User: How does a small helical binder grip a site that mixes acidic side chains, exposed backbone and hydrophobic patches, where every polar group it covers must give up water? The target is an AMP-binding enzyme C-terminal domain-containing protein from a marine sediment metagenome.

Target: MDRVGDTFRWKGENVSTEEVEAVINDFDQVEMSCVYGVLIPNTEGRAGMVSLVTNSQSHKDFDFSRFYLKLQGSLPEYAIPKFIRFTPELITTATLKIQKGNLKKESFNLEKIEDTLYILLPNSPGYELLTKEIYDGILNSKYNF

Starting minibinder: DPEFDEFMRLAAVATSPDELAYVRRLNFFMAQQAQIVAAGANPETDPKYQQLRRQKRRVLARFRELIRASQ

This is the structural model for those sequences.
Amino acid sequence: MDRVGDTFRWKGENVSTEEVEAVINDFDQVEMSCVYGVLIPNTEGRAGMVSLVTNSQSHKDFDFSRFYLKLQGSLPEYAIPKFIRFTPELITTATLKIQKGNLKKESFNLEKIEDTLYILLPNSPGYELLTKEIYDGILNSKYNF
Amino acid sequence: DPEFDEFMRLAAVATSPDELAYVRRLNFFMAQQAQIVAAGANPETDPKYQQLRRQKRRVLARFRELIRASQ
């Protein structure tokens, strides 16, 4: 449950979804973004996840290195999203807010999500494809987030 | 506003699901800008309004390309 509207807590730190979205929305390949927290097994709090609508039909055209550098230059480490979901569209409500409910429920569950996901593993130099092997490793607490 | 006039012209011919998704994105940005103005902010100095303007410009350019490719 978000503590103050659109916030979540990671490693004892509050993360404002709006603050993270503002940084991400200024990246030239991003058309829209939605930041939310997801539960990683055997961790406390929620890790950041972002769903992106980009200006390309292929996630392979996304410049992950430049994106990660932008985030590192603008956000504290705990606020940097651990997961990226590439989605063709973000659904909005009649009150002109992005619907987060289904995104939060789907989380990073590769068994429910057909969109391509990327992950920032602990001590990794950058984002990499969230493969089934990595996903299973996360569920089995292989990584120390 | 020339960007709004262009949006309206492009939206008038949008038919595919991808094209209609762009109409919804651009409407979302404009609605967010309208809320900022209604709250009393000056559009010329408000950082969020200006960020939305940058987003809207990029997305409008992509929408234009999509519509022209469908001609």

Advisor: It has to replace that water with suitable partners while fitting the nonpolar surface, here using its second and third helices. All structures and binding effects are model predictions, so experiments might show something different.

User: The first round is Arg62→Glu, in binder helix 3, where the arginine hydrogen-bonds to the backbone of target Asn55. What happens?

Advisor: Predicted affinity decreases sharply, and the variant has no reliable bound position. Glutamate cannot donate that hydrogen bond and brings negative charge to an acidic site, which may explain the loss. Arg62 stays.

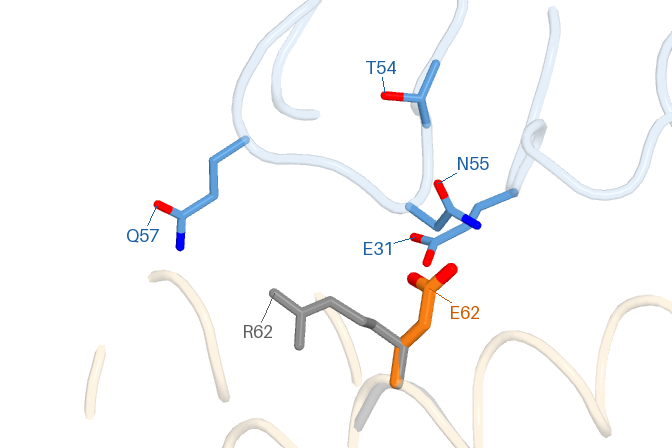
Arg62→Glu, laid onto the earlier design's pose near target Glu31, Thr54, Asn55 and Gln57, with the old side chain gray, the new one orange and target residues blue. Throughout, dashed lines are the polar contacts of just the one model drawn; the text counts only contacts that most of the models share.

User: What about Phe28→Met in helix 2? The ring lies against target Met32, Thr92, Leu96 and Ile98.

Advisor: This is expected to be a weaker binder. Methionine keeps the other contacts but misses Thr92, although binder Arg58 gains a hydrogen bond to the backbone of target Phe27. A flexible chain probably covers the patch less well than a broad ring.

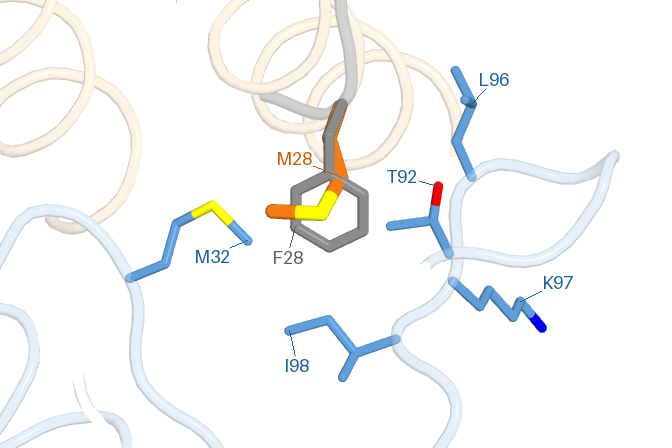
Phe28→Met beside target Met32, Thr92, Leu96 and Ile98.

User: Binder Gln51, in helix 3, rests on target Ala22 and hydrogen-bonds to its backbone. How does Gln51→Met fare?

Advisor: It is disfavored by the calculation. Methionine lies against target Asn25 instead, and giving up both interactions with Ala22 is the likely cost.

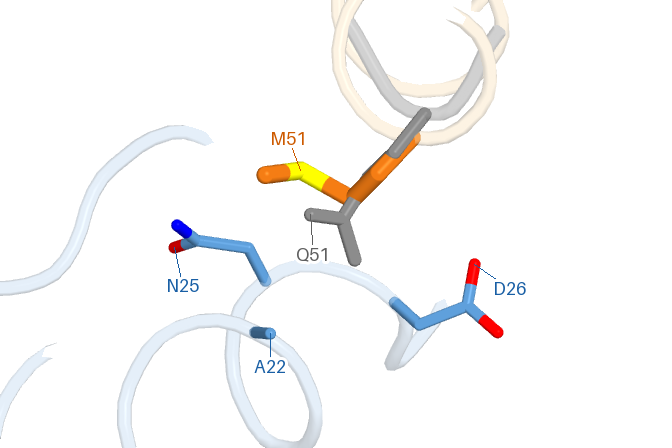
Gln51→Met near target Ala22, Asn25 and Asp26.

User: And Gln51→Asn, a shorter amide at the same Ala22 contact?

Advisor: The modelled interaction gets weaker. Asparagine keeps the hydrogen bond but no longer packs against target Ala22, suggesting that the bond alone is insufficient. Glutamine remains.

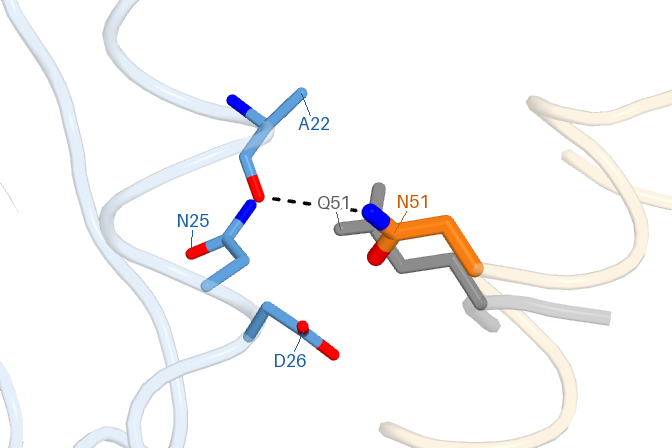
Gln51→Asn near target Ala22, Asn25 and Asp26.

User: Ala21 in binder helix 2 only grazes target Glu89. What does Ala21→Phe do?

Advisor: It is expected to hurt. The ring does settle against Glu89, but it may shield the carboxylate from water without offering a polar partner.

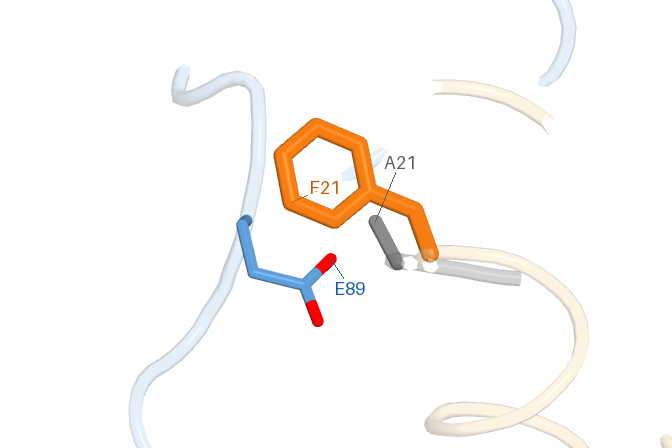
Ala21→Phe beside target Glu89.

User: Next is Ala31→Gly in helix 2, where the methyl group sits against target Leu96.

Advisor: Predicted affinity increases, making this the best design so far. Glycine hardly reaches Leu96, while binder Phe28 gains contact with target Lys97. Glycine usually destabilizes a helix, but removing the methyl may let this one sit more snugly against the target loop.

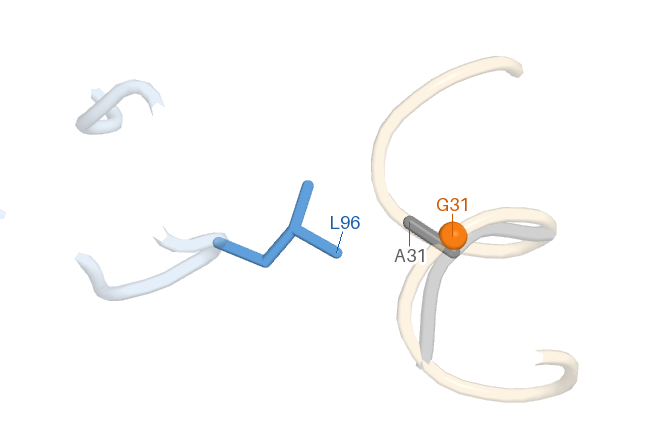
Ala31→Gly beside target Leu96.

User: With Gly31 in place, what comes of Asp46→Tyr/Arg58→Lys? Binder Asp46 is in a loop, with no lasting target contact. Arg58, in helix 3, touches target Asp28 and hydrogen-bonds to the backbone of Asn25 and Val30.

Advisor: The pair is favored by the calculation, and both are carried forward. Tyr46 also makes no lasting contact. Lys58 bonds to the backbone of target Asn25, Phe27 and Val30, while the Asp28 contact and binder Gln51's bond to target Ala22 drop away. Lysine's compact ammonium group may suit that cluster of carbonyls, but neither substitution can be credited separately.

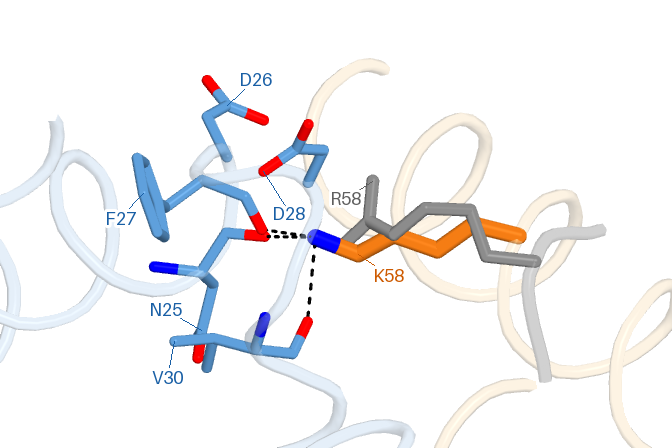
Arg58→Lys beside target Asn25, Phe27, Asp28 and Val30.

User: What about Arg24→Val/Ala39→Gly, both in helix 2? Arg24 forms a salt bridge with target Glu89, and Ala39 has no persistent target contact.

Advisor: The variant is expected to be a much weaker binder, so both are dropped. Neither new residue holds a contact with the target. The lost salt bridge is a plausible cause, but valine and glycine could also weaken the helix, and these effects cannot be separated.

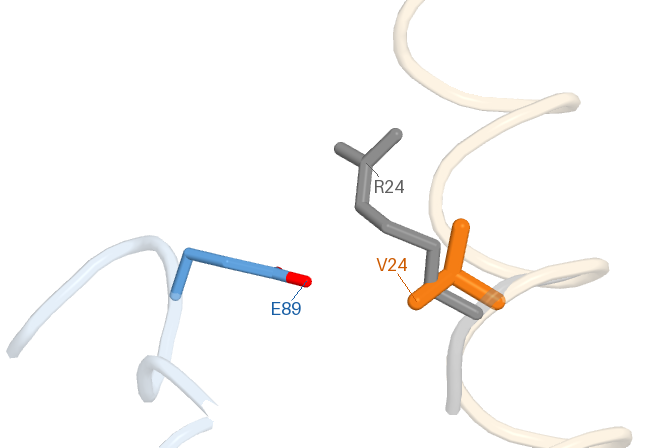
Arg24→Val near target Glu89.

User: Binder Asp18, in helix 2, just brushes target Gln57. Does Asp18→Glu change anything?

Advisor: Predicted affinity is essentially unchanged. The longer side chain hydrogen-bonds to Gln57, but an exposed bond may gain little over bonding to water. The best design so far keeps Asp18.

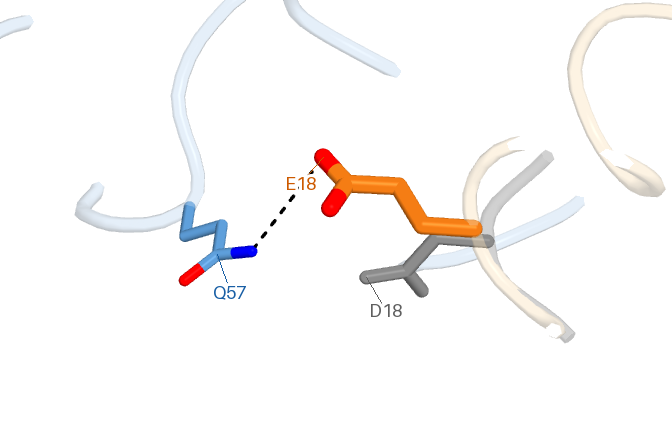
Asp18→Glu beside target Gln57.

User: And Phe63→Leu in helix 3, where the ring has no regular contact with the target?

Advisor: The modelled interaction gets far weaker. Leucine does not engage the target either, and binder Gln51 gains a hydrogen bond to target Asp26, so the contacts don't explain the result. Phe63 may support the binder's own fold.

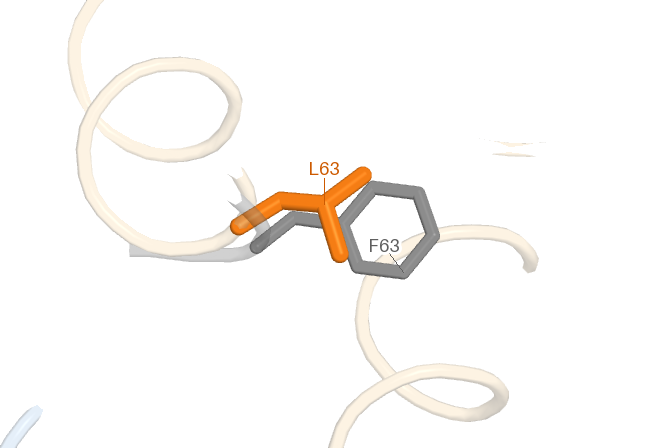
Phe63→Leu, with no target residue close enough to draw.

User: Gln35 in binder helix 2 leans on target Leu96. How does Gln35→Met do?

Advisor: The calculation disfavors it. Methionine also leans on Leu96, so the contacts offer no clear reason. Perhaps a polar tip better suits this edge of the target loop.

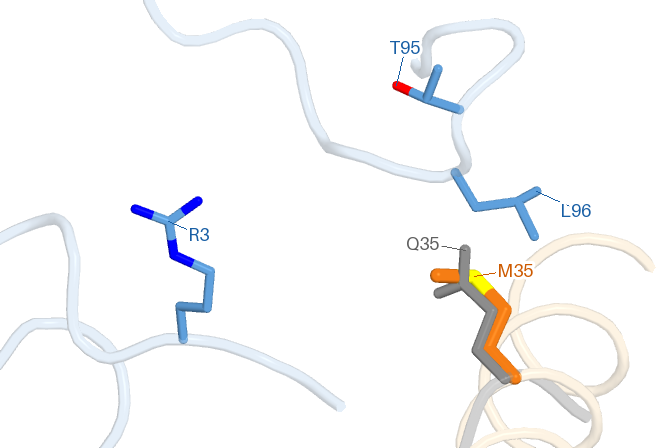
Gln35→Met near target Arg3, Thr95 and Leu96.

User: What of Gln55→Ile in helix 3? The glutamine lies against target Asn25 and hydrogen-bonds to the backbone of target Glu31.

Advisor: This is expected to hurt badly, and no dependable binding pose emerges. Isoleucine cannot make that bond, and its branching near the backbone may fit poorly here.

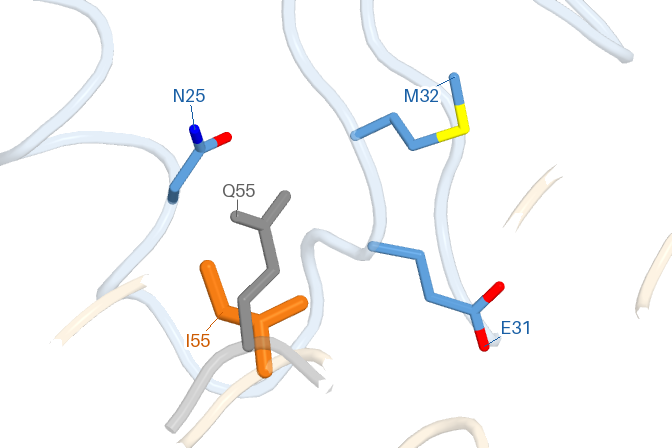
Gln55→Ile near target Asn25, Glu31 and Met32.

User: Binder Tyr22, in helix 2, touches target Glu31 and hydrogen-bonds to it. What follows from Tyr22→Lys?

Advisor: The result is expected to be a stronger binder and becomes the best design so far. Lysine still lies against Glu31 and now forms a salt bridge with it, while binder Gln51 regains its bond to target Ala22. A positive charge probably complements the carboxylate better than a neutral hydroxyl does.

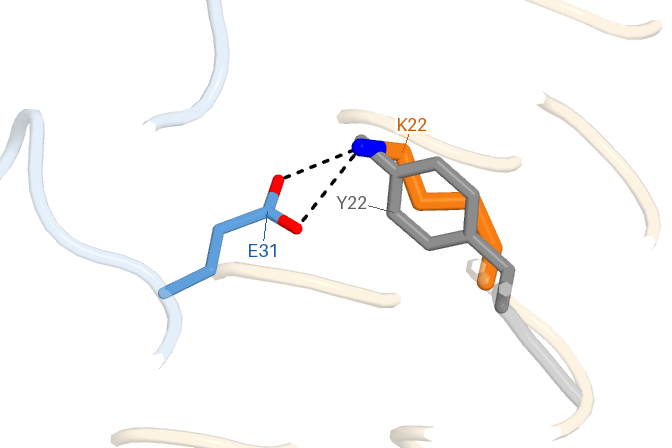
Tyr22→Lys beside target Glu31.

User: Then comes Arg25→Tyr in helix 2. This arginine forms salt bridges with target Glu31 and Glu89, packs against Met32 and Val53, and hydrogen-bonds to the backbone of Pro88.

Advisor: Predicted affinity decreases. Tyrosine touches target Met32, Val53 and Glu89 and bonds to the backbone of Leu90, but the salt bridges are gone. Binder Gln55 gains a bond to target Asn25, while binder Asp18, Gln35 and Gln51 lose theirs to target Gln57, Thr95 and Ala22. The ring seems able to replace the packing but not the charge.

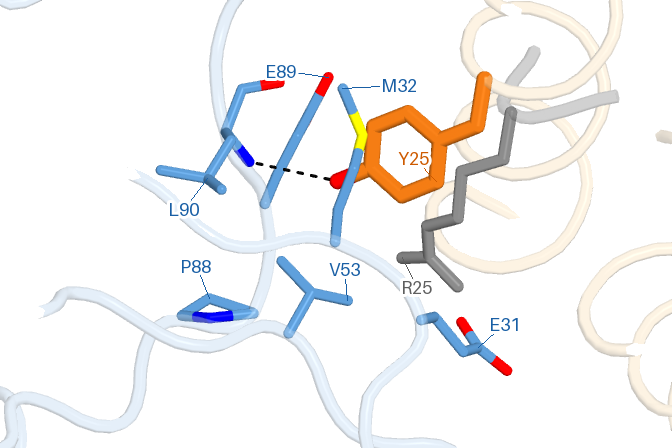
Arg25→Tyr among target Glu31, Met32, Val53, Glu89 and Leu90.

User: And Lys58→Tyr? The lysine now touches target Asp28 and bonds to the backbone of Asn25, Phe27 and Val30.

Advisor: It is strongly disfavored by the calculation. Tyrosine bonds to the backbone of target Asp28 and lies against Asp28, Gln29 and Glu31, abandoning the carbonyl cluster. Despite new bonds elsewhere, binder Phe28, Gln35 and Arg62 lose contacts with target Ile98, Thr95 and Asn55, respectively. The neutral ring probably cannot replace a cation here and shifts the wider interface.

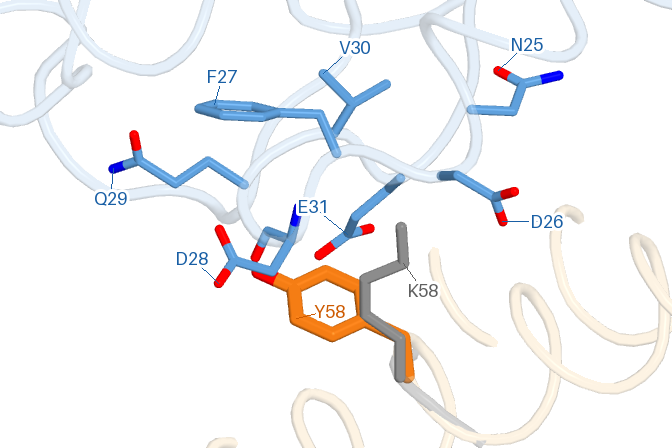
Lys58→Tyr beside target Asn25, Phe27, Asp28, Gln29, Val30 and Glu31.

User: What about Arg25→Leu/Phe28→Leu? Binder Arg25 links target Glu31 and Glu89 and contacts Met32, Val53 and Pro88, while Phe28 covers target Met32, Thr92, Leu96, Lys97 and Ile98.

Advisor: The modelled interaction gets weaker. Leu25 keeps only target Met32, and Leu28 only Thr92 and Leu96, though binder Gln51 gains a bond to target Asp26. Lost charge and reduced coverage could both contribute, consistent with the earlier single substitutions at these positions.

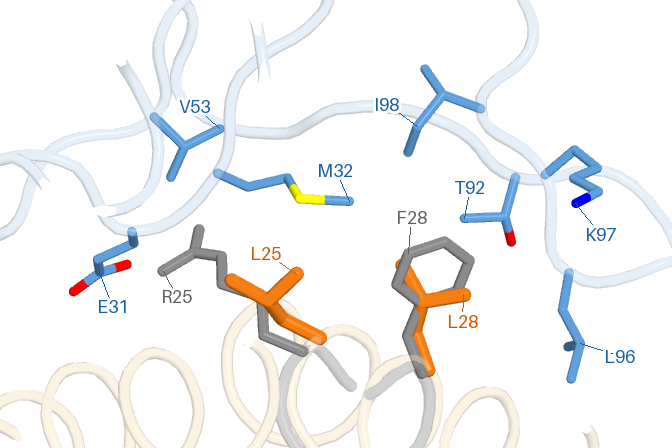
Arg25→Leu/Phe28→Leu near target Glu31, Met32, Val53, Thr92, Leu96 and Ile98.

User: How does Gln51→Leu compare, with the glutamine again touching target Ala22 and bonding to its backbone?

Advisor: Predicted affinity stays about the same, so Gln51 is retained. Leucine loses the bond but packs against target Ala22, Asn25 and Asp26, which may compensate. Methionine and asparagine, tried in an earlier design, both lacked the Ala22 packing, so that contact may matter more than the bond.

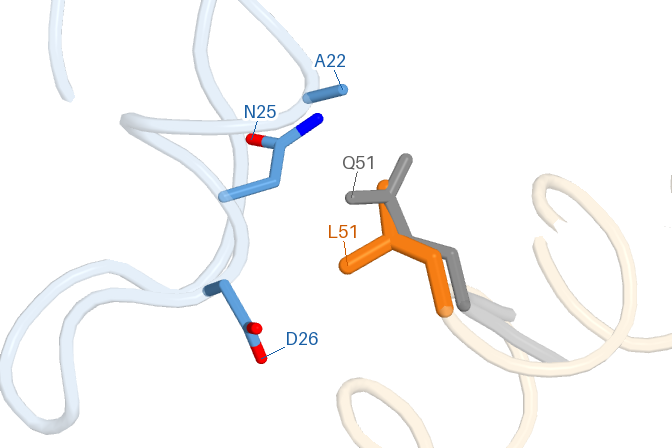
Gln51→Leu beside target Ala22, Asn25 and Asp26.

User: Which design comes out best overall?

Advisor: The one carrying Tyr22→Lys/Ala31→Gly/Asp46→Tyr/Arg58→Lys. It is expected to be a much stronger binder than the starting design, and its interface is predicted with confidence.

Final design: DPEFDEFMRLAAVATSPDELAKVRRLNFFMGQQAQIVAAGANPETYPKYQQLRRQKRKVLARFRELIRASQ

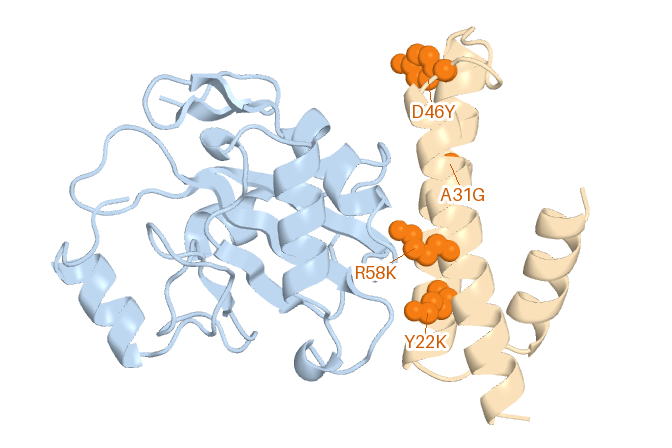
The final complex, with the target pale blue, the binder pale orange and side chains that differ from the start as orange spheres.

User: So what does this target want from a binder?

Advisor: The predictions favor positive charge facing its acidic residues: binder Lys22 and Arg25 at target Glu31, and Arg25, probably with Arg24, at target Glu89. Binder Arg54 also pairs with target Asp26, though it was never varied. Exposed target backbone suits hydrogen-bond donors, with binder Lys58 at the carbonyls of Asn25, Phe27 and Val30, Gln55 at Glu31, and Arg62 at Asn55.

On the hydrophobic patch around target Met32, Leu96 and Ile98, they favor the broad ring of binder Phe28, with tiny Gly31 nearby and polar Gln35 at the edge. Binder position 51 accepts glutamine or leucine, both of which pack against target Ala22.

They disfavor an acid at binder position 62, isoleucine at 55, and aromatic rings at 21, 25 or 58. Binder Phe63 is also best kept, even though it makes no lasting contact with the target.